Substitutions in a minibinder against an MmcQ/YjbR family protein

The target was an MmcQ/YjbR family DNA-binding protein from Opitutaceae.

Target sequence: MAATLTLVRRLALALPEVTERLCHGTPTFYVRKKLMLRMWEDGETLVCKLPMELRDTLIDEAPDVFSTTDHYRDYPTVLINLNAVSPSVLATRITAAWREVAPAKLVAQHPTLST

Starting binder sequence: MPNEDELTPEQRELYRTFREAKEKRFGPKYLDAYDEYYEFVKDGITKEELKDLIKDIFMFTPPP

Predicted starting complex, target first:
């Protein structure tokens, strides 16, 4: 079943202190004052924060779901194809983005989300 | 809608500096876009936090 912006919102906004605000016209999600997720203008591609060393592994293992472009080459992000990603994989990636971006004190306050 | 009158002089300077960075990066067509910098400045963002926010926005948004 394909993911949608509605699912992205549900998953992201359930995380502690995550907010949504437009960034150059598209939905973008923040924890405190740091970006974790941004929708592309096509409404089908999600930019998602992750550790740089994980990106190549995800793309190699699931190239229909994960990708990147030259702009993002040196940034710790991956592009997620919402038309291909499963809800469970999307939830895993969004929670991990929150864990990567949120202050360590906030992450420590929610131990079920830090694993 | 930005209301600079609600900002302290220090906040107003921060806001205008980062609006200039946005225009330089993305061009004038984004000057009328929703202004995420104002909301963070109004809420009391520090200079260091706003610097990091600008970096994040530029990371997540390719230039046109």
């Amino acid at each position: 079943m394909a993911a949608t912006l509605t699912l992205v919102r549900r998953l992201a906004l359930a995380l502690p202190e995550v907010t949504e605000r437009l960034c150059h016209g598209t939905p973008t999600f923040y924890v405190r004052k740091k970006l974790m997720l941004r929708m592309w203008e096509d409404g089908e591609t999600l930019v998602c924060k992750l550790p740089m060393e994980l990106r190549d592994t995800l793309i190699d293992e699931a190239p229909d779901v994960f990708s990147t472009t030259d702009h993002y080459r040196d940034y710790p992000t991956v592009l997620i194809n919402l038309n291909a990603v499963s809800p469970s994989v999307l939830a895993t990636r969004i929670t991990a983005a929150w864990r990567e971006v949120a202050p360590a004190k906030l992450v420590a306050q929610h131990p079920t989300l830090s694993t | 809608m930005p209301n600079e009158d609600e900002l302290t002089p220090e906040q107003r300077e921060l806001y205008r500096t980062f609006r200039e960075a946005k225009e330089k990066r993305f061009g004038p067509k984004y000057l009328d876009a929703y202004d995420e910098y104002y909301e963070f400045v109004k809420d009391g963002i520090t200079k260091e936090e706003l610097k990091d926010l600008i970096k994040d926005i530029f990371m997540f948004t390719p230039p046109p």

All structures and binding changes described here were computed predictions, and none was measured.

The first mutant carried M59E, in the binder's fourth helix. M59 had packed on target K49, Y75, P76 and T77, with a backbone hydrogen bond to H71. With this substitution, predicted binding stayed about level, and the starting design remained the template, the design on which each mutant was built and judged. E59 kept the backbone bond and the Y75 contact, while binder F60 picked up target T77, which may have offset the lost packing.

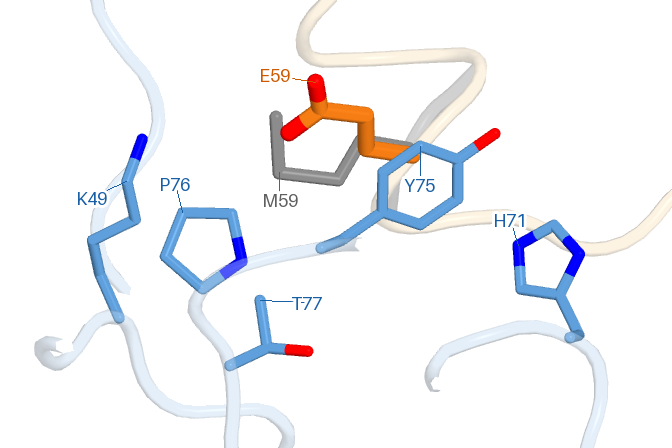
M59E beside target K49, H71, Y75, P76 and T77, with the old side chain gray, the new one orange and target residues blue. Throughout, dashed lines are the polar contacts of just the one model drawn; the text follows the consensus of the predictions, so the two can differ.

Y30H and L53D came together. Binder Y30, in the second helix, had rested on target H24, and binder L53, in the fourth, on the target's own Y30. Predicted binding deteriorated sharply, and no reliable bound arrangement emerged. A charge against an aromatic ring was a plausible cause, but the histidine could also have contributed.

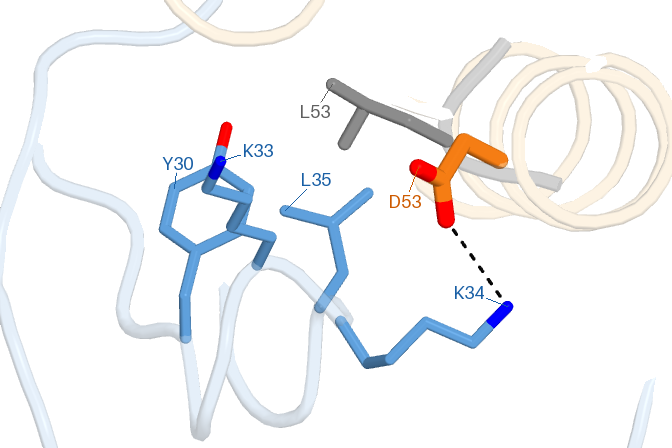
L53D with target Y30, K33, K34 and L35.

F60L changed a fourth-helix residue that lay against target L35, M36, L37, R38, V47 and K49 and bonded to Y72 through its backbone. The mutant was predicted to be a looser binder than the template. Leucine kept L35 and V47 and touched Y72 and Y75, but no longer packed on the rest. Binder D56 traded its bond to the target L35 backbone for K49 and Y75. The smaller side chain probably underfilled this largely hydrophobic site.

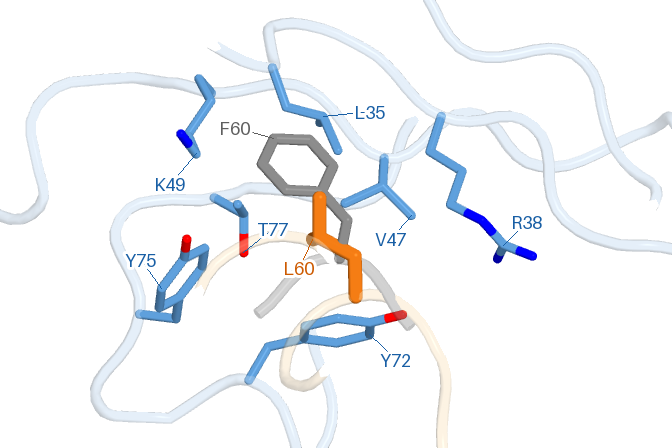
F60L among target L35, R38, V47, K49, Y72 and Y75.

F40W enlarged a third-helix ring that packed on target R21, Y30 and K33. Bearing this substitution, the binder was predicted to bind more strongly, and it became the template. Tryptophan had the same partners, so its broader face probably covered the tyrosine and the long arginine and lysine side chains more fully.

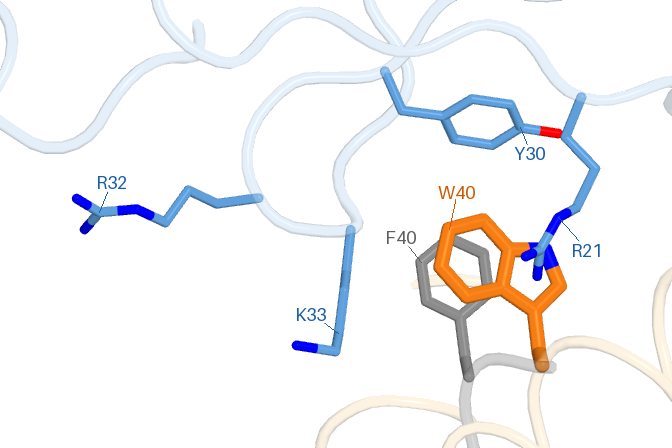
F40W with target R21, Y30, R32 and K33.

T61V lay in the loop after the binder's last helix, where threonine packed on target H24 and R38 and hydrogen-bonded to R38. Predicted binding went up, and the substitution joined W40 in the template. Valine retained the packing without the hydrogen bond. The two residues have nearly the same branched shape, which suggested that a methyl group suited this spot better than a hydroxyl.

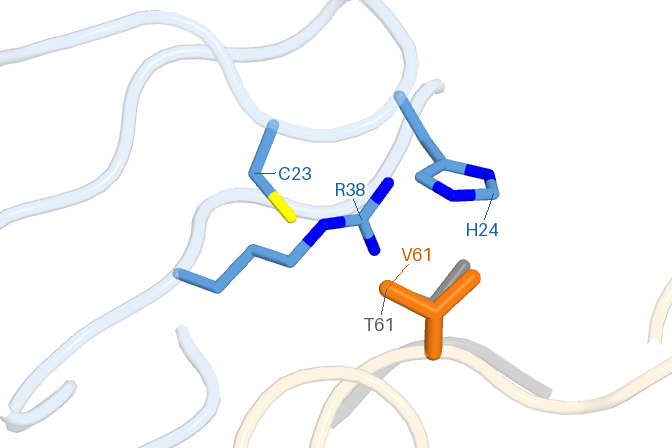
T61V near target C23, H24 and R38.

W40E put an acid in place of the tryptophan lying on target R21, Y30 and K33. Modelled binding deteriorated, and W40 stayed. Glutamate formed salt bridges with R21 and K33 but lost target Y30, and binder E49 lost its own bridge to K33. Charge pairing apparently could not replace a broad aromatic surface, even between basic residues.

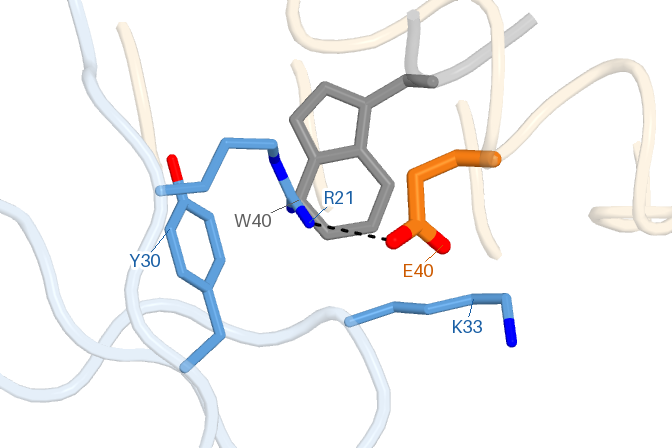
W40E with target R21, Y30 and K33.

The next mutant combined E36D and V61G. Binder E36, in the third helix, had packed along target R21, L22 and C23 and hydrogen-bonded to the H24 backbone, while V61 packed on H24 and R38. The result was a far looser predicted binder than the template. The shorter D36 only grazed L22 and C23, and G61 made just a backbone bond to target Y72. Both substitutions shortened a contacting side chain, and their costs could not be separated.

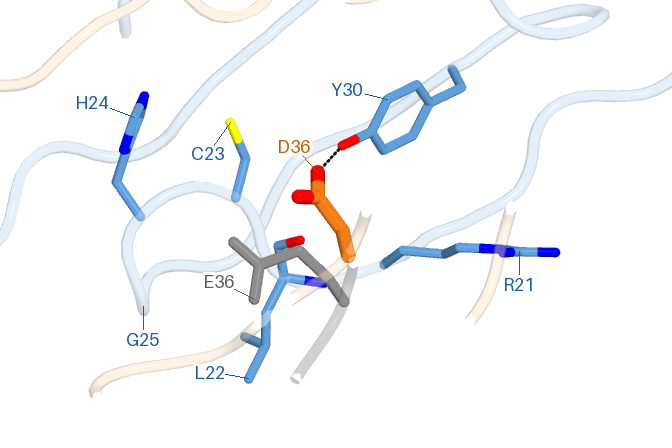
E36D beside target R21, L22, C23 and H24.

Y37F was paired with F60L. Binder Y37, in the third helix, had packed on and hydrogen-bonded to target H24, and F60 occupied the site around target L35 and V47. Bearing both, the binder was predicted to bind much less strongly. F37 held no lasting contact, and L60 lost M36, L37 and K49. The drop exceeded that of F60L alone, hinting at a cost for removing the hydroxyl, although the template had also changed since then.

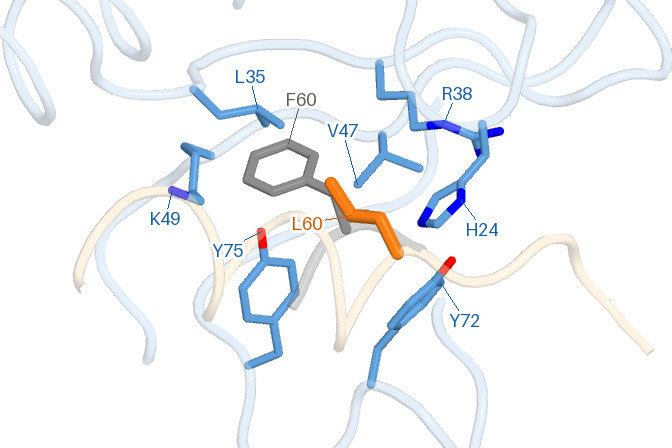
F60L with target H24, L35, R38, V47, K49, Y72 and Y75.

M59Y placed a ring where the binder's methionine touched target K49, Y75, P76 and T77. Predicted binding went down. Y59 retained only Y75 and the backbone bond to H71, while binder F58 and P62 lost contacts with target H71 and Y72, respectively. Since glutamate had been tolerated with similarly reduced packing, the likelier problem was a rigid, bulky ring disturbing its neighbors.

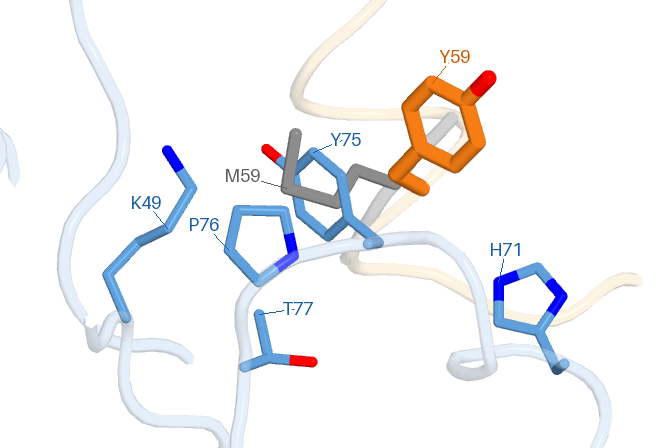
M59Y with target K49, H71, Y75, P76 and T77.

D32A and E49W were made together. Binder D32, in the second helix, had only brushed target G25, whereas E49, in the fourth, packed on target K33 and formed a salt bridge with it. Computed binding deteriorated severely, and the complex could not be modelled with confidence. Exchanging the salt bridge for a bulky ring was the more obvious suspect, but neither substitution was tested alone.

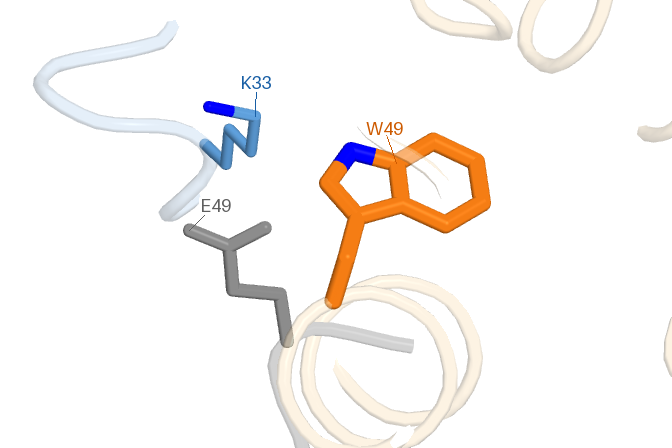
E49W near target K33, with the mutant laid onto the template's pose.

R25E was combined with F60L. Binder R25, in the first helix, had lightly touched target H71 and Y75, and F60 lay on the target strands around L35 and V47. This mutant was a much looser binder than the template in the prediction. E25 had no persistent partner, and L60 again lost M36, L37 and K49. New salt bridges from binder D52 and D56 to target K34 and K49 evidently did not compensate. The share due to the charge reversal remained uncertain.

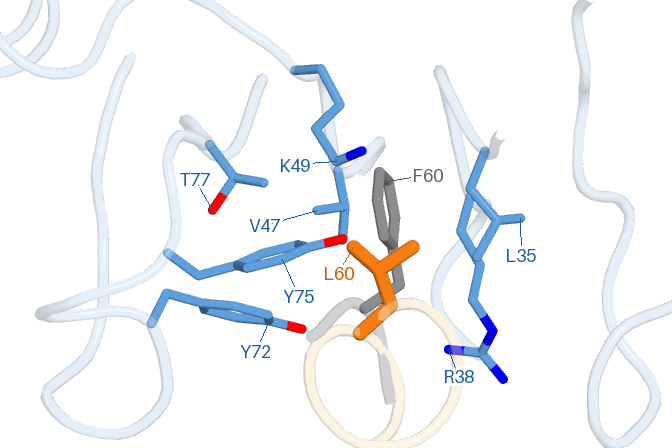
F60L surrounded by target L35, R38, V47, K49, Y72 and Y75.

F26Y and F58Y each added a hydroxyl. Binder F26, in the first helix, had packed on target H24, and F58, in the fourth, bonded to target H71 through its backbone. Bearing the pair, the binder was expected to bind more strongly, and both entered the template. The tyrosines kept the same contacts. Binder E39 gained target R21, while E36 lost target L22 and Y37 lost its hydrogen bond to H24. These shifts did not explain the gain, and neither substitution could be credited alone.

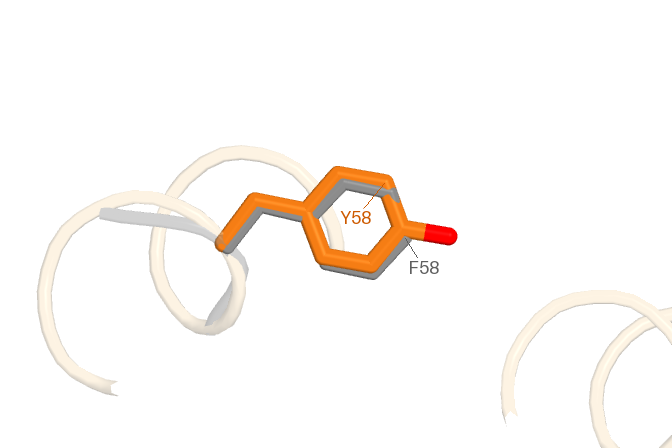
F58Y, with no target residue close enough to be drawn.

I57T altered a fourth-helix residue that packed on target C23. With threonine there, predicted binding went down. T57 made only glancing contact with C23, H24 and L35, and binder E36 and E39 came away from target C23 and R21. A smaller, more polar side chain probably left this nonpolar patch poorly covered.

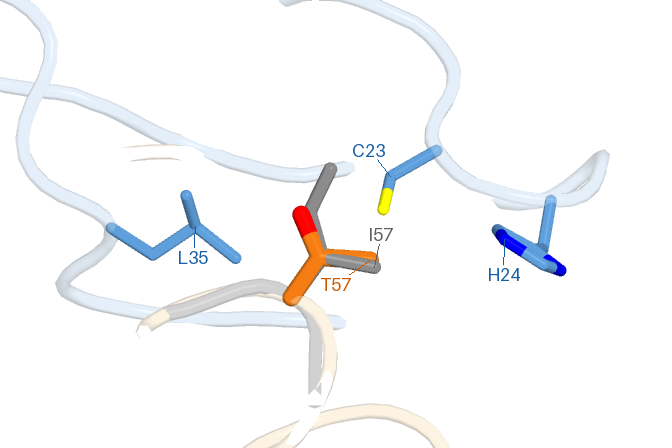
I57T near target C23, H24 and L35.

R25Y replaced the first-helix arginine, which in this template just grazed target H71. Modelled binding deteriorated. Y25 found no stable contact, and binder E36 and E39 again lost C23 and R21. So marginal a starting contact did little to explain the result, and an indirect effect on the binder's shape or placement was possible.

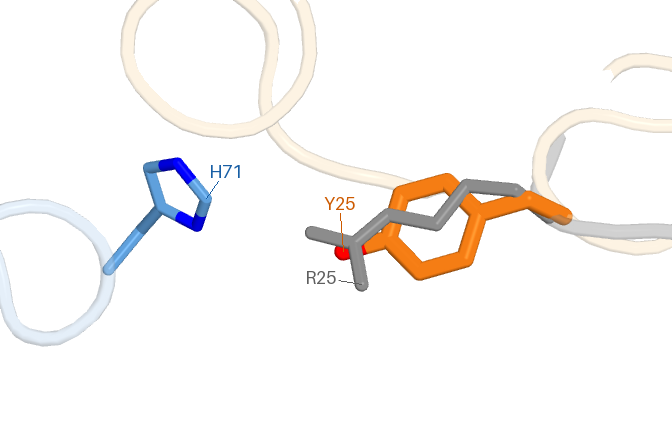
R25Y near target H71.

I57T was then joined with M59E. Binder I57 had rested on target C23, and M59 on K49, Y75 and T77. The mutant was a looser predicted binder than the template. E59 formed a salt bridge with target K49 and kept Y75 and H71, but T57 hardly reached its patch. The decline resembled that of I57T alone, consistent with glutamate at 59 being roughly neutral even with a salt bridge.

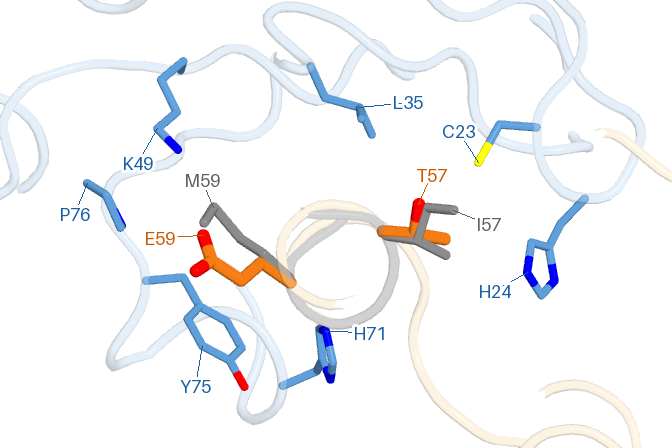
M59E and I57T with target C23, H24, L35, K49, H71 and Y75.

Another mutant paired T17I with I57T. Binder T17, in the first helix, had no regular contact with the target, while I57 packed on C23. Bearing these substitutions, the binder was predicted to bind less strongly. I17 also stayed off the interface, and T57 again only skimmed target C23, H24 and L35. The lost isoleucine packing at 57 seemed sufficient to account for the decline.

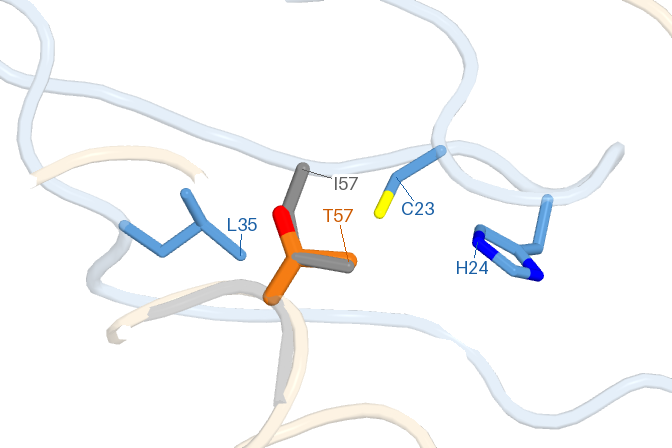
I57T beside target C23, H24 and L35.

V61S put a small polar residue where the binder's valine packed on target H24 and R38. Predicted binding went down steeply. Serine lost both contacts and instead made backbone bonds to target H71 and Y72, while binder K22 and E36 lost their hold on H24. Together with the threonine and glycine results, this suggested that position 61 needed a branched side chain to seat the loop, preferably a nonpolar one.

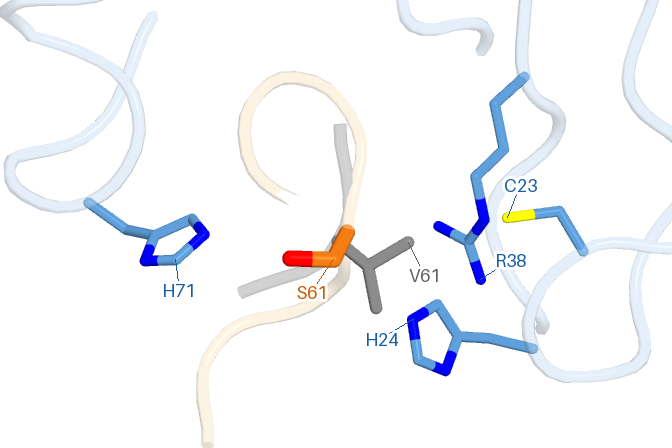
V61S with target C23, H24, R38 and H71.

F60L was tested alone on the template carrying Y26 and Y58, where F60 still contacted target L35 through R38, V47 and K49. Computed binding deteriorated. Leucine packed only on L35 and V47 and kept the backbone bond to Y72, while binder M59 lost target K49 and T77. A salt bridge from binder D56 to K49 appeared again, but seemingly could not make up for the missing ring.

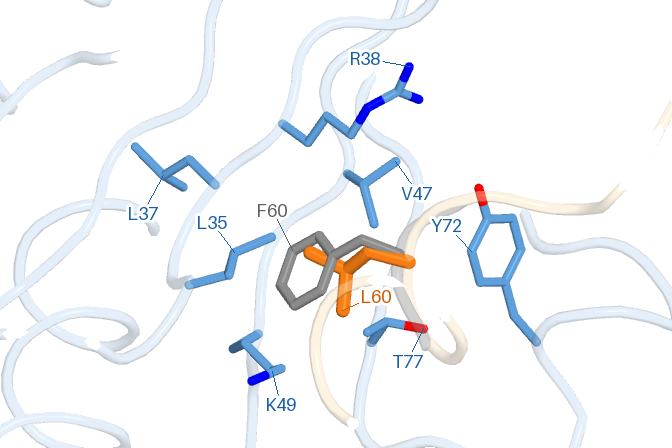
F60L among target L35, L37, R38, V47, K49 and Y72.

L53A trimmed the fourth-helix leucine that lay on target Y30. The mutant was predicted to be a far looser binder than the template. Alanine made no steady contact, binder Y34 lost target L22, and binder E39 and D43 both lost R21. Leucine probably supported this whole side of the interface, which would also fit the loss seen with L53D and Y30H.

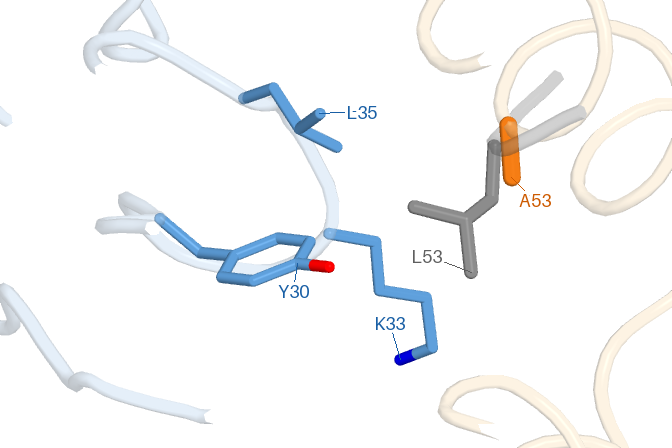
L53A with target Y30, K33 and L35.

The best design overall carried F26Y, F40W, F58Y and T61V. Its predicted binding was far better than that of the starting design, and its interface was modelled with confidence.

Final binder sequence: MPNEDELTPEQRELYRTFREAKEKRYGPKYLDAYDEYYEWVKDGITKEELKDLIKDIYMFVPPP

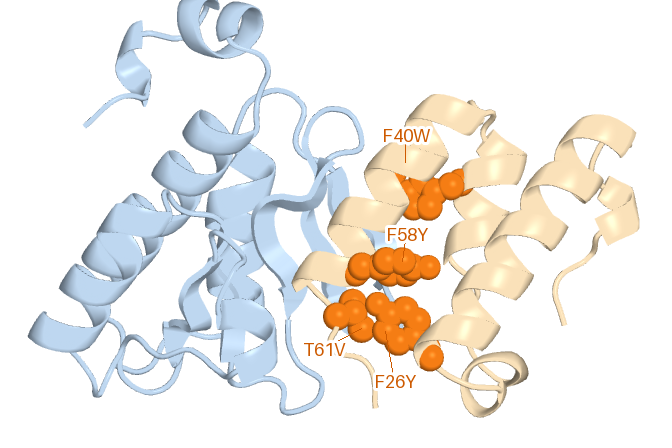
The final complex, with the target pale blue, the binder pale orange and the side chains that differ from the start as orange spheres.

The predictions favored a binder that covered the target's strands and the H24 loop with well-fitted hydrophobic side chains. Binder position 60 preferred phenylalanine against target L35 through R38, V47 and K49. Position 40 preferred tryptophan over R21, Y30 and K33, with leucine at 53 on the same target tyrosine. Isoleucine at 57 suited target C23, and valine at 61 suited H24 and R38. Position 59 accepted the flexible methionine or glutamate, and tyrosines at 26 and 58 were favored as a pair. Binder E36, Y37, E49 and Y30 seemed worth keeping, although each was changed only alongside another substitution.

The predictions argued against shrinking or adding polarity to the side chains at binder positions 53, 57 and 61, against leucine at 60, and against tyrosine at 25 or 59. They also discouraged trading packing for charge, since no mutant that gained a salt bridge to the target's lysines or arginines was predicted to bind better than its template.